# Antibody mutations at the surface of a YdhG-like protein

The target is a YdhG-like domain-containing protein from Micromonosporaceae.

Target sequence: MADLHAHRPADVDRFLAELNHPFKAEVVALRAIITGVDVRITEQIKWKAPSFSRGAYIATFNLRDRKRVHLVFHNPHLATIDSPLLEGAWPDRRMAYFADLTDVEAKRAELERVVAEIIRRSEAA

Starting antibody Fv, with heavy (HC) and light (LC) chains each numbered sequentially: VH: EVQLVQSGAEVKKPGESLKISCKGSGYSFTSYFTGWVRQMPGKGLEWMGIILMKYDITRYSPSFQGQVTISADKSITTAYLQWSSLKASDTAMYYCARGLGKPSFYFAYWGQGTLVTVSS VL: DIVMTQTPLSSPVTLGQPASISCRSSQSLSPLSGSLLLSWLQQRPGQPPRLLIYKASNRASGVPDRFSGSGAGTDFTLKISRVEAEDVGVYYCMQLLKSPLTFGGGTKVEIK

This is the structural model for those sequences.
Amino acid sequence: MADLHAHRPADVDRFLAELNHPFKAEVVALRAIITGVDVRITEQIKWKAPSFSRGAYIATFNLRDRKRVHLVFHNPHLATIDSPLLEGAWPDRRMAYFADLTDVEAKRAELERVVAEIIRRSEAA
Amino acid sequence: EVQLVQSGAEVKKPGESLKISCKGSGYSFTSYFTGWVRQMPGKGLEWMGIILMKYDITRYSPSFQGQVTISADKSITTAYLQWSSLKASDTAMYYCARGLGKPSFYFAYWGQGTLVTVSS
Amino acid sequence: DIVMTQTPLSSPVTLGQPASISCRSSQSLSPLSGSLLLSWLQQRPGQPPRLLIYKASNRASGVPDRFSGSGAGTDFTLKISRVEAEDVGVYYCMQLLKSPLTFGGGTKVEIK
Repeated sequence: MADLHAHRPADVDRFLAELNHPFKAEVVALRAIITGVDVRITEQIKWKAPSFSRGAYIATFNLRDRKRVHLVFHNPHLATIDSPLLEGAWPDRRMAYFADLTDVEAKRAELERVVAEIIRRSEAA
Repeated sequence: EVQLVQSGAEVKKPGESLKISCKGSGYSFTSYFTGWVRQMPGKGLEWMGIILMKYDITRYSPSFQGQVTISADKSITTAYLQWSSLKASDTAMYYCARGLGKPSFYFAYWGQGTLVTVSS
Repeated sequence: DIVMTQTPLSSPVTLGQPASISCRSSQSLSPLSGSLLLSWLQQRPGQPPRLLIYKASNRASGVPDRFSGSGAGTDFTLKISRVEAEDVGVYYCMQLLKSPLTFGGGTKVEIK
């Protein structure tokens, strides 16, 4: 892996077009929400899933989980961000779960806030 | 300009098939949810389902699952609502609608409606 | 399913006077994020629905400022500060919290 935080939206498009997952619609919706927070966010396929960065990782899907929509936030600043969206107590990662497409919309504003806060703290450091 | 133009009114008999259309223009058709809404005569609105053609995604309201088929032809930017066997109770106005943004269920852009009349 | 109940069913209003339409949901529409997942639609006679208000209080593009939405939890209100002739029609609330998406039964506004 030569390019740690590459921007390869065509690869993500192709991956999603071919994806066979029970929560494909939710993954597509969440991708659009995350990338819409800041035009500088980069996306690529990592760990066989869409992954989002802005100089550092923000979040990557866990598509091995087929029973729920599973988004893994992973970033050095994550422990300092308080949000009801974020579950877990790891030093540098948190889980976010979505039940379905309406739940994605219900959590949109908080997701946008968390993504923006990760970027803001990363840039301040 | 965002526009949704639906096919014309239909008069059908019970048991006949029907496919009505909704042509989108002025936007990236395959990248937005297109929804279908039924309005029975003198009644309110009912959400039927949505399609996002870019990724072959369709979702139905439980009341309409198995009762209708939602599909699209992205080469002509057209969504479809289809019945294999119409019933008199299918008599209604049918609207297509596009969400405010990608993705969104805030249906901001509406087709003019297609009146379907099913009578013997 | 979330049931949306609108009152009144019919609201005859003198031209230039205010109108107020109530919508009650069977479950709170206040999600985790605090966004209120309720829309208001207007359907003029013989026309398709038109989005007026989204997220309970945000006016859609091109909607006059005489329309305003408010509310939280289970109780929501659409107000028209000064009814004009073009405001005649049926108004629907719509919840977006849970599938299936559901509408209120409608409130007819008419000039008396």

All structures and outcomes here come from computational predictions of the binding interface, not from measurements.

## Trial 1: LC K98T

LC K98T, in CDR-L3, ranks about level with the start, which remains the working design. Lysine and threonine both only graze target T102, so the positive charge appears to contribute little. CDR-L1 also loses contacts with target L85 and A106, at no evident cost.

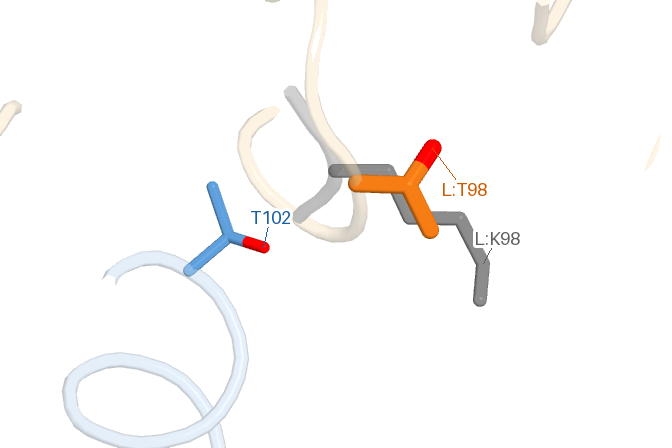
LC K98T beside target T102, with the old side chain in gray, the new one in orange and the target in blue. Dashes in these pictures mark polar contacts in a single prediction; some don't hold up in repeat predictions, and the text doesn't count them.

## Trial 2: LC S35N

LC S35N, in CDR-L1, leaves the ranking essentially unchanged and is not kept. The longer asparagine rests against target A109, which serine hardly reaches. Meanwhile, LC L32 leaves target L85, and LC S33 loses its hydrogen bond to the backbone of target A106. The gain and losses may cancel.

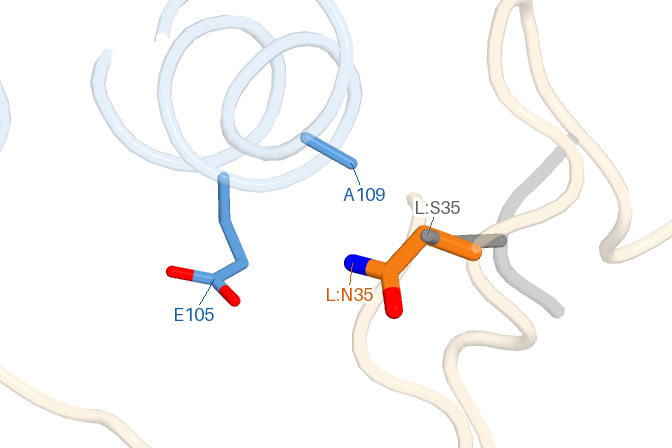
LC S35N with target E105 and A109.

## Trial 3: LC L37V

With LC L37V in CDR-L1, the design ranks about the same, so leucine stays. Valine is shorter but still hydrophobic, and it preserves the contact with target A106. LC L32 again loses touch with target L85.

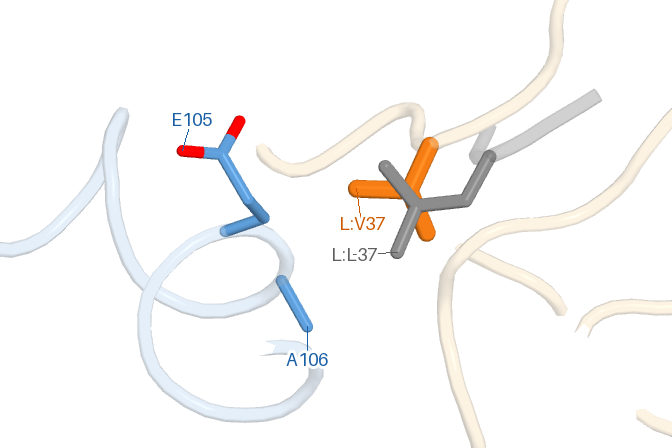
LC L37V with target E105 and A106.

## Trial 4: HC P103N

HC P103N, in CDR-H3, ranks lower and is dropped. Proline sits against target A29 while its backbone hydrogen-bonds to target R108. The asparagine variant cannot be placed reliably, so its contacts offer no explanation. One possibility is that a polar amide suits this nonpolar spot poorly.

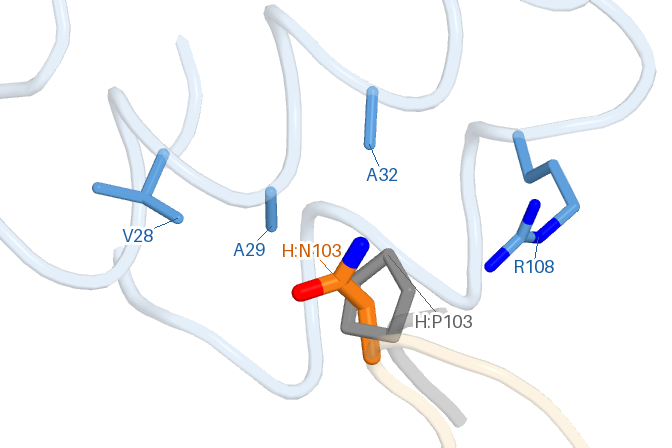
HC P103N with target V28, A29, A32 and R108.

## Trial 5: HC P103A + HC F105L

The CDR-H3 pair HC P103A + HC F105L ranks far higher and becomes the working design. Alanine retains the contact with target A29 and the backbone hydrogen bond to target R108, and it also meets target I33. Leucine covers target L101 and T102 as phenylalanine does, while its backbone gains a hydrogen bond to target E105. CDR-L1 gives up some packing against target L85 and A106.

Smaller nonpolar side chains, and release from proline's rigid ring, may let the loop settle more snugly against the target helices. Because the mutations arrive together, neither can take the credit alone.

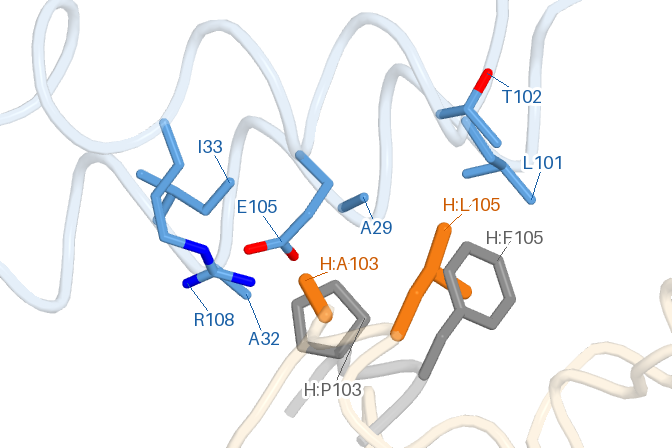
HC P103A + HC F105L with target A29, I33, L101, T102, E105 and R108.

## Trial 6: LC L97R

LC L97R, in CDR-L3, ranks higher and is carried forward. In the working design, leucine only brushes target T102, whereas arginine forms a backbone hydrogen bond with it. No salt bridge appears, so the benefit may come from loop placement more than from the added charge.

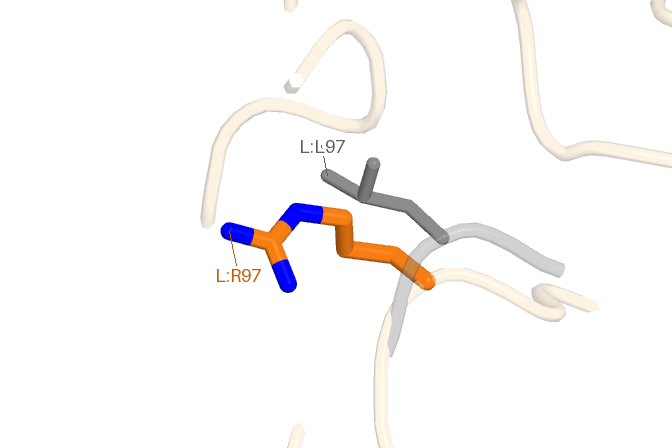
LC L97R, with no target residue near enough to be drawn.

## Trial 7: LC S30V + LC S99D

Combining LC S30V + LC S99D gives a design that ranks lower, and both are discarded. LC position 30, in CDR-L1, has no lasting target contact with either side chain. In CDR-L3, aspartate turns a marginal contact with target T102 into a backbone hydrogen bond, but it brings a negative charge close to target D100. HC L105 also loses its packing with target L101. Charge repulsion is a plausible cause, although neither mutation is tested alone.

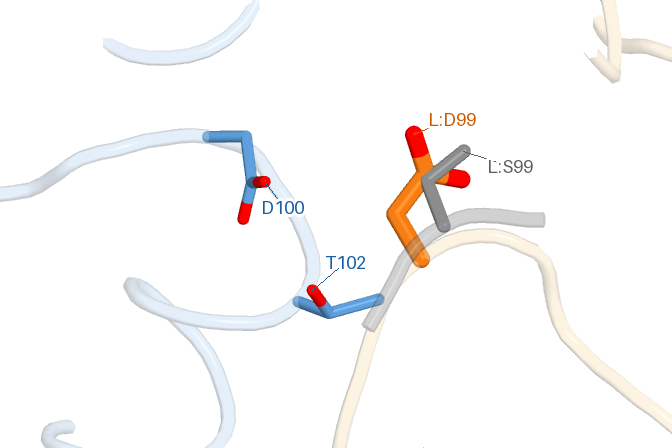
LC S99D with target D100 and T102.

## Trial 8: LC L37V

LC L37V, now made in the updated working design, makes no real difference to the ranking and is not adopted. Leucine and valine both lie against target E105 and A106, and a new contact between LC S33 and target E110 brings no clear advantage. Either aliphatic side chain seems adequate here.

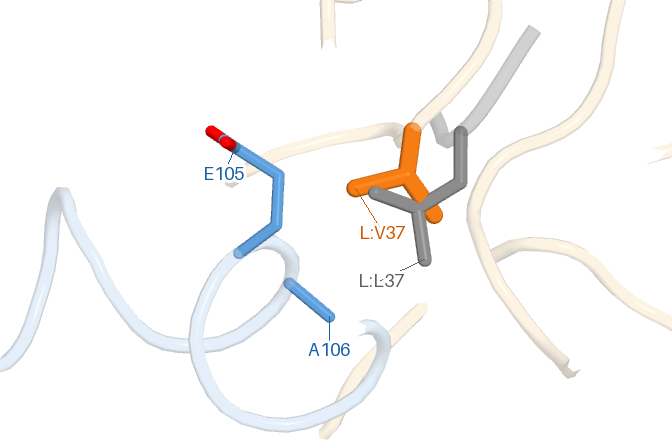
LC L37V beside target E105 and A106.

## Trial 9: LC P31G

The CDR-L1 mutation LC P31G ranks higher and joins the working design. Proline and glycine both make only glancing contact with target A106, but their neighbors change. LC L32 gains a backbone-to-backbone hydrogen bond with target A106 and packs against target E110, while LC S33 hydrogen-bonds to that same glutamate.

Glycine allows backbone angles that proline forbids, which probably helps the loop fit along the helix. A residue can thus matter through how it positions others.

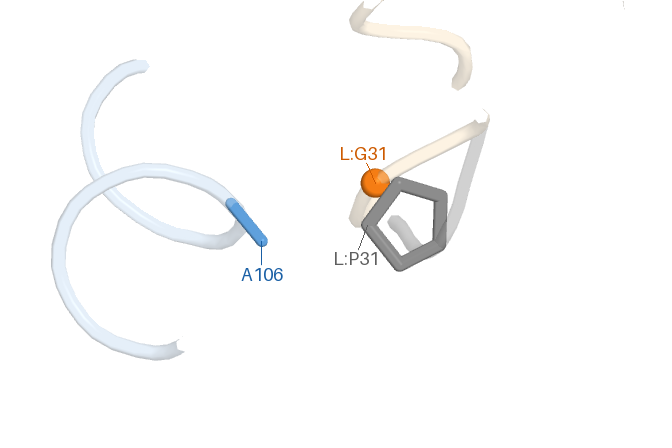
LC P31G near target A106, with the old binder laid onto the new pose.

## Trial 10: LC L32F

LC L32F, in CDR-L1, ranks on a par with the working design, so leucine is retained. Both side chains nestle against target P84, L85, K107 and E110, and the backbone hydrogen bond with target A106 persists. The aromatic ring finds no new partner. LC S35 loses its hydrogen bond to the backbone of target A106 without an apparent penalty.

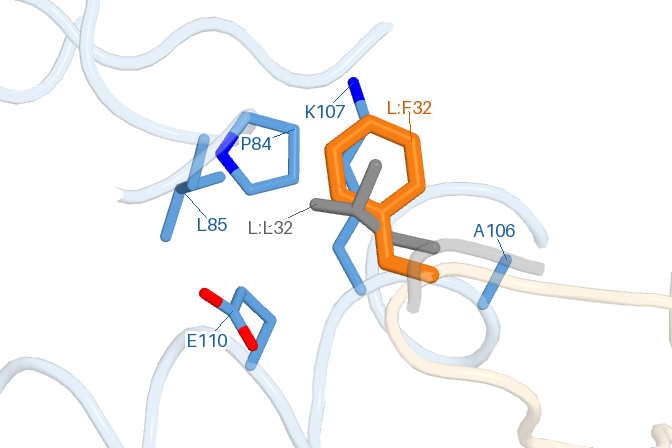
LC L32F with target P84, L85, A106, K107 and E110.

## Trial 11: HC A103W + LC K98S

HC A103W + LC K98S, in CDR-H3 and CDR-L3, ranks lower and is set aside. Tryptophan keeps the contact with target A29 and the backbone hydrogen bond to target R108, but trades target I33 for V28 and A32. LC position 98 still only skims target T102, and LC S35 loses its bond to target A106.

The bulky indole may be unable to sit where alanine does. It is the likelier cause, since LC position 98 tolerates threonine in trial 1, but the pairing leaves this uncertain.

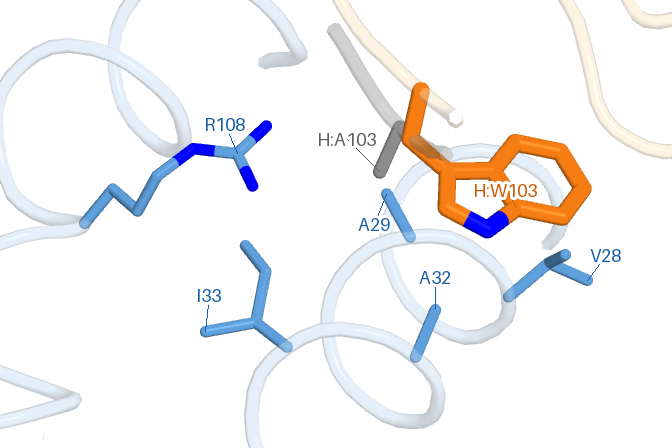
HC A103W with target V28, A29, A32, I33 and R108.

## Trial 12: LC L37Y

With LC L37Y in CDR-L1, the design ranks far lower, and leucine stays. Tyrosine keeps the packing against target E105 and A106 and adds hydrogen bonds to their backbone. Elsewhere, HC Y55 gains hydrogen bonds with target D13, K24 and R31 but stops packing against K24. HC L105 leaves target L101, and LC S35 loses its bond to target A106.

These contacts do not readily explain so large a drop. Changes in both chains suggest that the ring shifts the whole antibody, crowding a site that accepts leucine or valine. Extra hydrogen bonds do not guarantee better predicted binding.

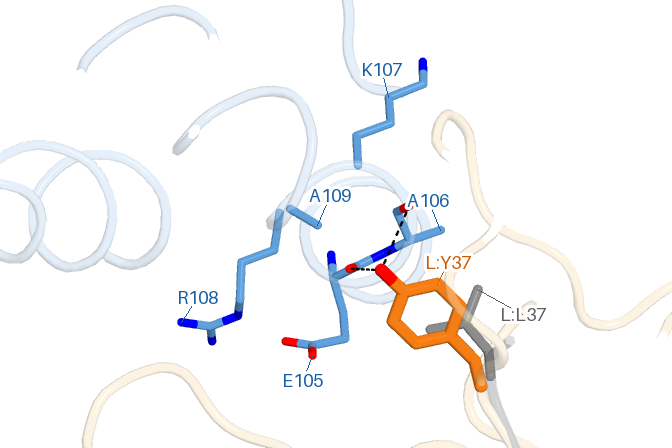
LC L37Y with target E105, A106, K107, R108 and A109.

## Trial 13: HC A103K + HC Y106N

HC A103K + HC Y106N, both in CDR-H3, ranks far lower and is rejected. Lysine touches target V28 and A29, but lacks alanine's contact with target I33 and its backbone hydrogen bond to target R108. Asparagine loses tyrosine's packing against target E105 and finds no stable replacement. The bond from LC S35 to target A106 also disappears.

A long, charged side chain on a nonpolar patch and the removal of an aromatic contact could both hurt, and this trial cannot separate them.

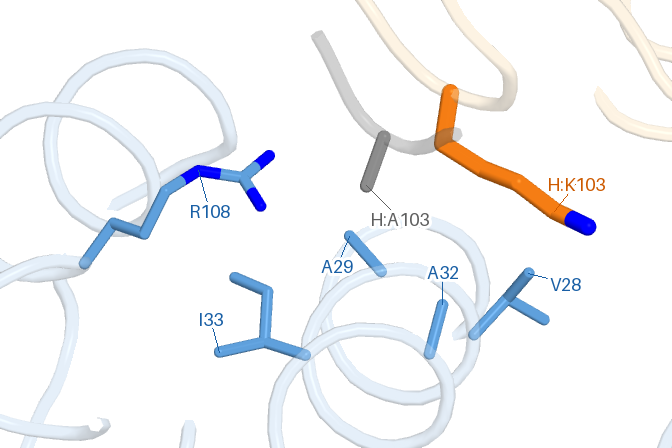
HC A103K with target V28, A29, A32, I33 and R108.

## Trial 14: HC Y55W + LC S99N

The ranking holds roughly steady with HC Y55W + LC S99N, and neither is kept. In CDR-H2, tryptophan covers target L16, A17 and V28 as tyrosine does, while exchanging target K24 for D13. In CDR-L3, asparagine makes a backbone hydrogen bond to target T102, which serine scarcely contacts. Aspartate makes the same bond in trial 7, so the contrast is consistent with a charge penalty there, though both trials include another mutation.

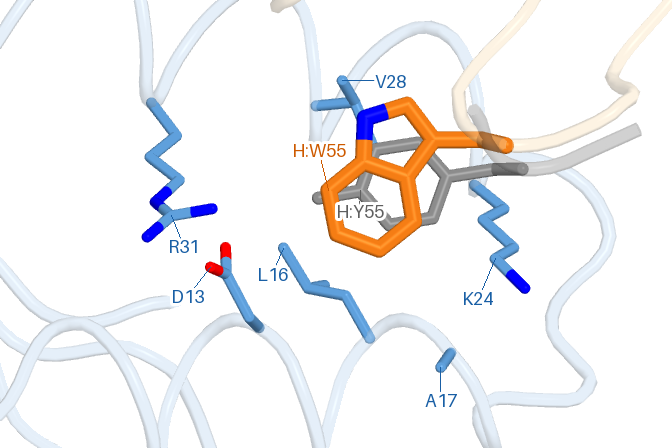
HC Y55W with target D13, L16, A17, K24, V28 and R31.

## The final design and what the target wants

The best design carries HC P103A + HC F105L + LC P31G + LC L97R. It ranks far higher than the start, and its interface is predicted with confidence.

Final sequence: VH: EVQLVQSGAEVKKPGESLKISCKGSGYSFTSYFTGWVRQMPGKGLEWMGIILMKYDITRYSPSFQGQVTISADKSITTAYLQWSSLKASDTAMYYCARGLGKASLYFAYWGQGTLVTVSS VL: DIVMTQTPLSSPVTLGQPASISCRSSQSLSGLSGSLLLSWLQQRPGQPPRLLIYKASNRASGVPDRFSGSGAGTDFTLKISRVEAEDVGVYYCMQLRKSPLTFGGGTKVEIK

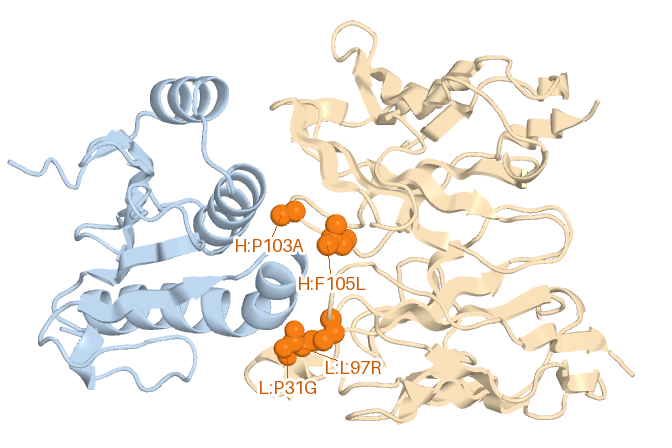
The final complex, with the target in pale blue, the antibody in pale orange and side chains that differ from the start as orange spheres.

In CDR-H3, the predictions favor a small nonpolar residue at HC 103 against target A29 and I33, paired with leucine at HC 105 over target L101 and T102. HC Y106 rests on target E105, and HC F33 adds packing on target L101. In CDR-H2, an aromatic ring at HC 55 and the aliphatic HC L52 and I57 cover the patch around target L16, A25 and V28. Salt bridges join HC K54 to target D13 and HC R59 to target E26, though no trial tests them.

In the light chain, the predictions favor glycine at LC 31, with a hydrophobic residue at LC 32 against target P84 and L85 and with LC S33 bonding to target E110. They also favor a modest aliphatic side chain at LC 37, and arginine over leucine at LC 97 near target T102. They argue against tyrosine at LC 37 and asparagine at HC 103. Less certainly, because the evidence comes from paired mutations, they discourage bulk or charge at HC 103, loss of the ring at HC 106, and an acidic residue near target D100.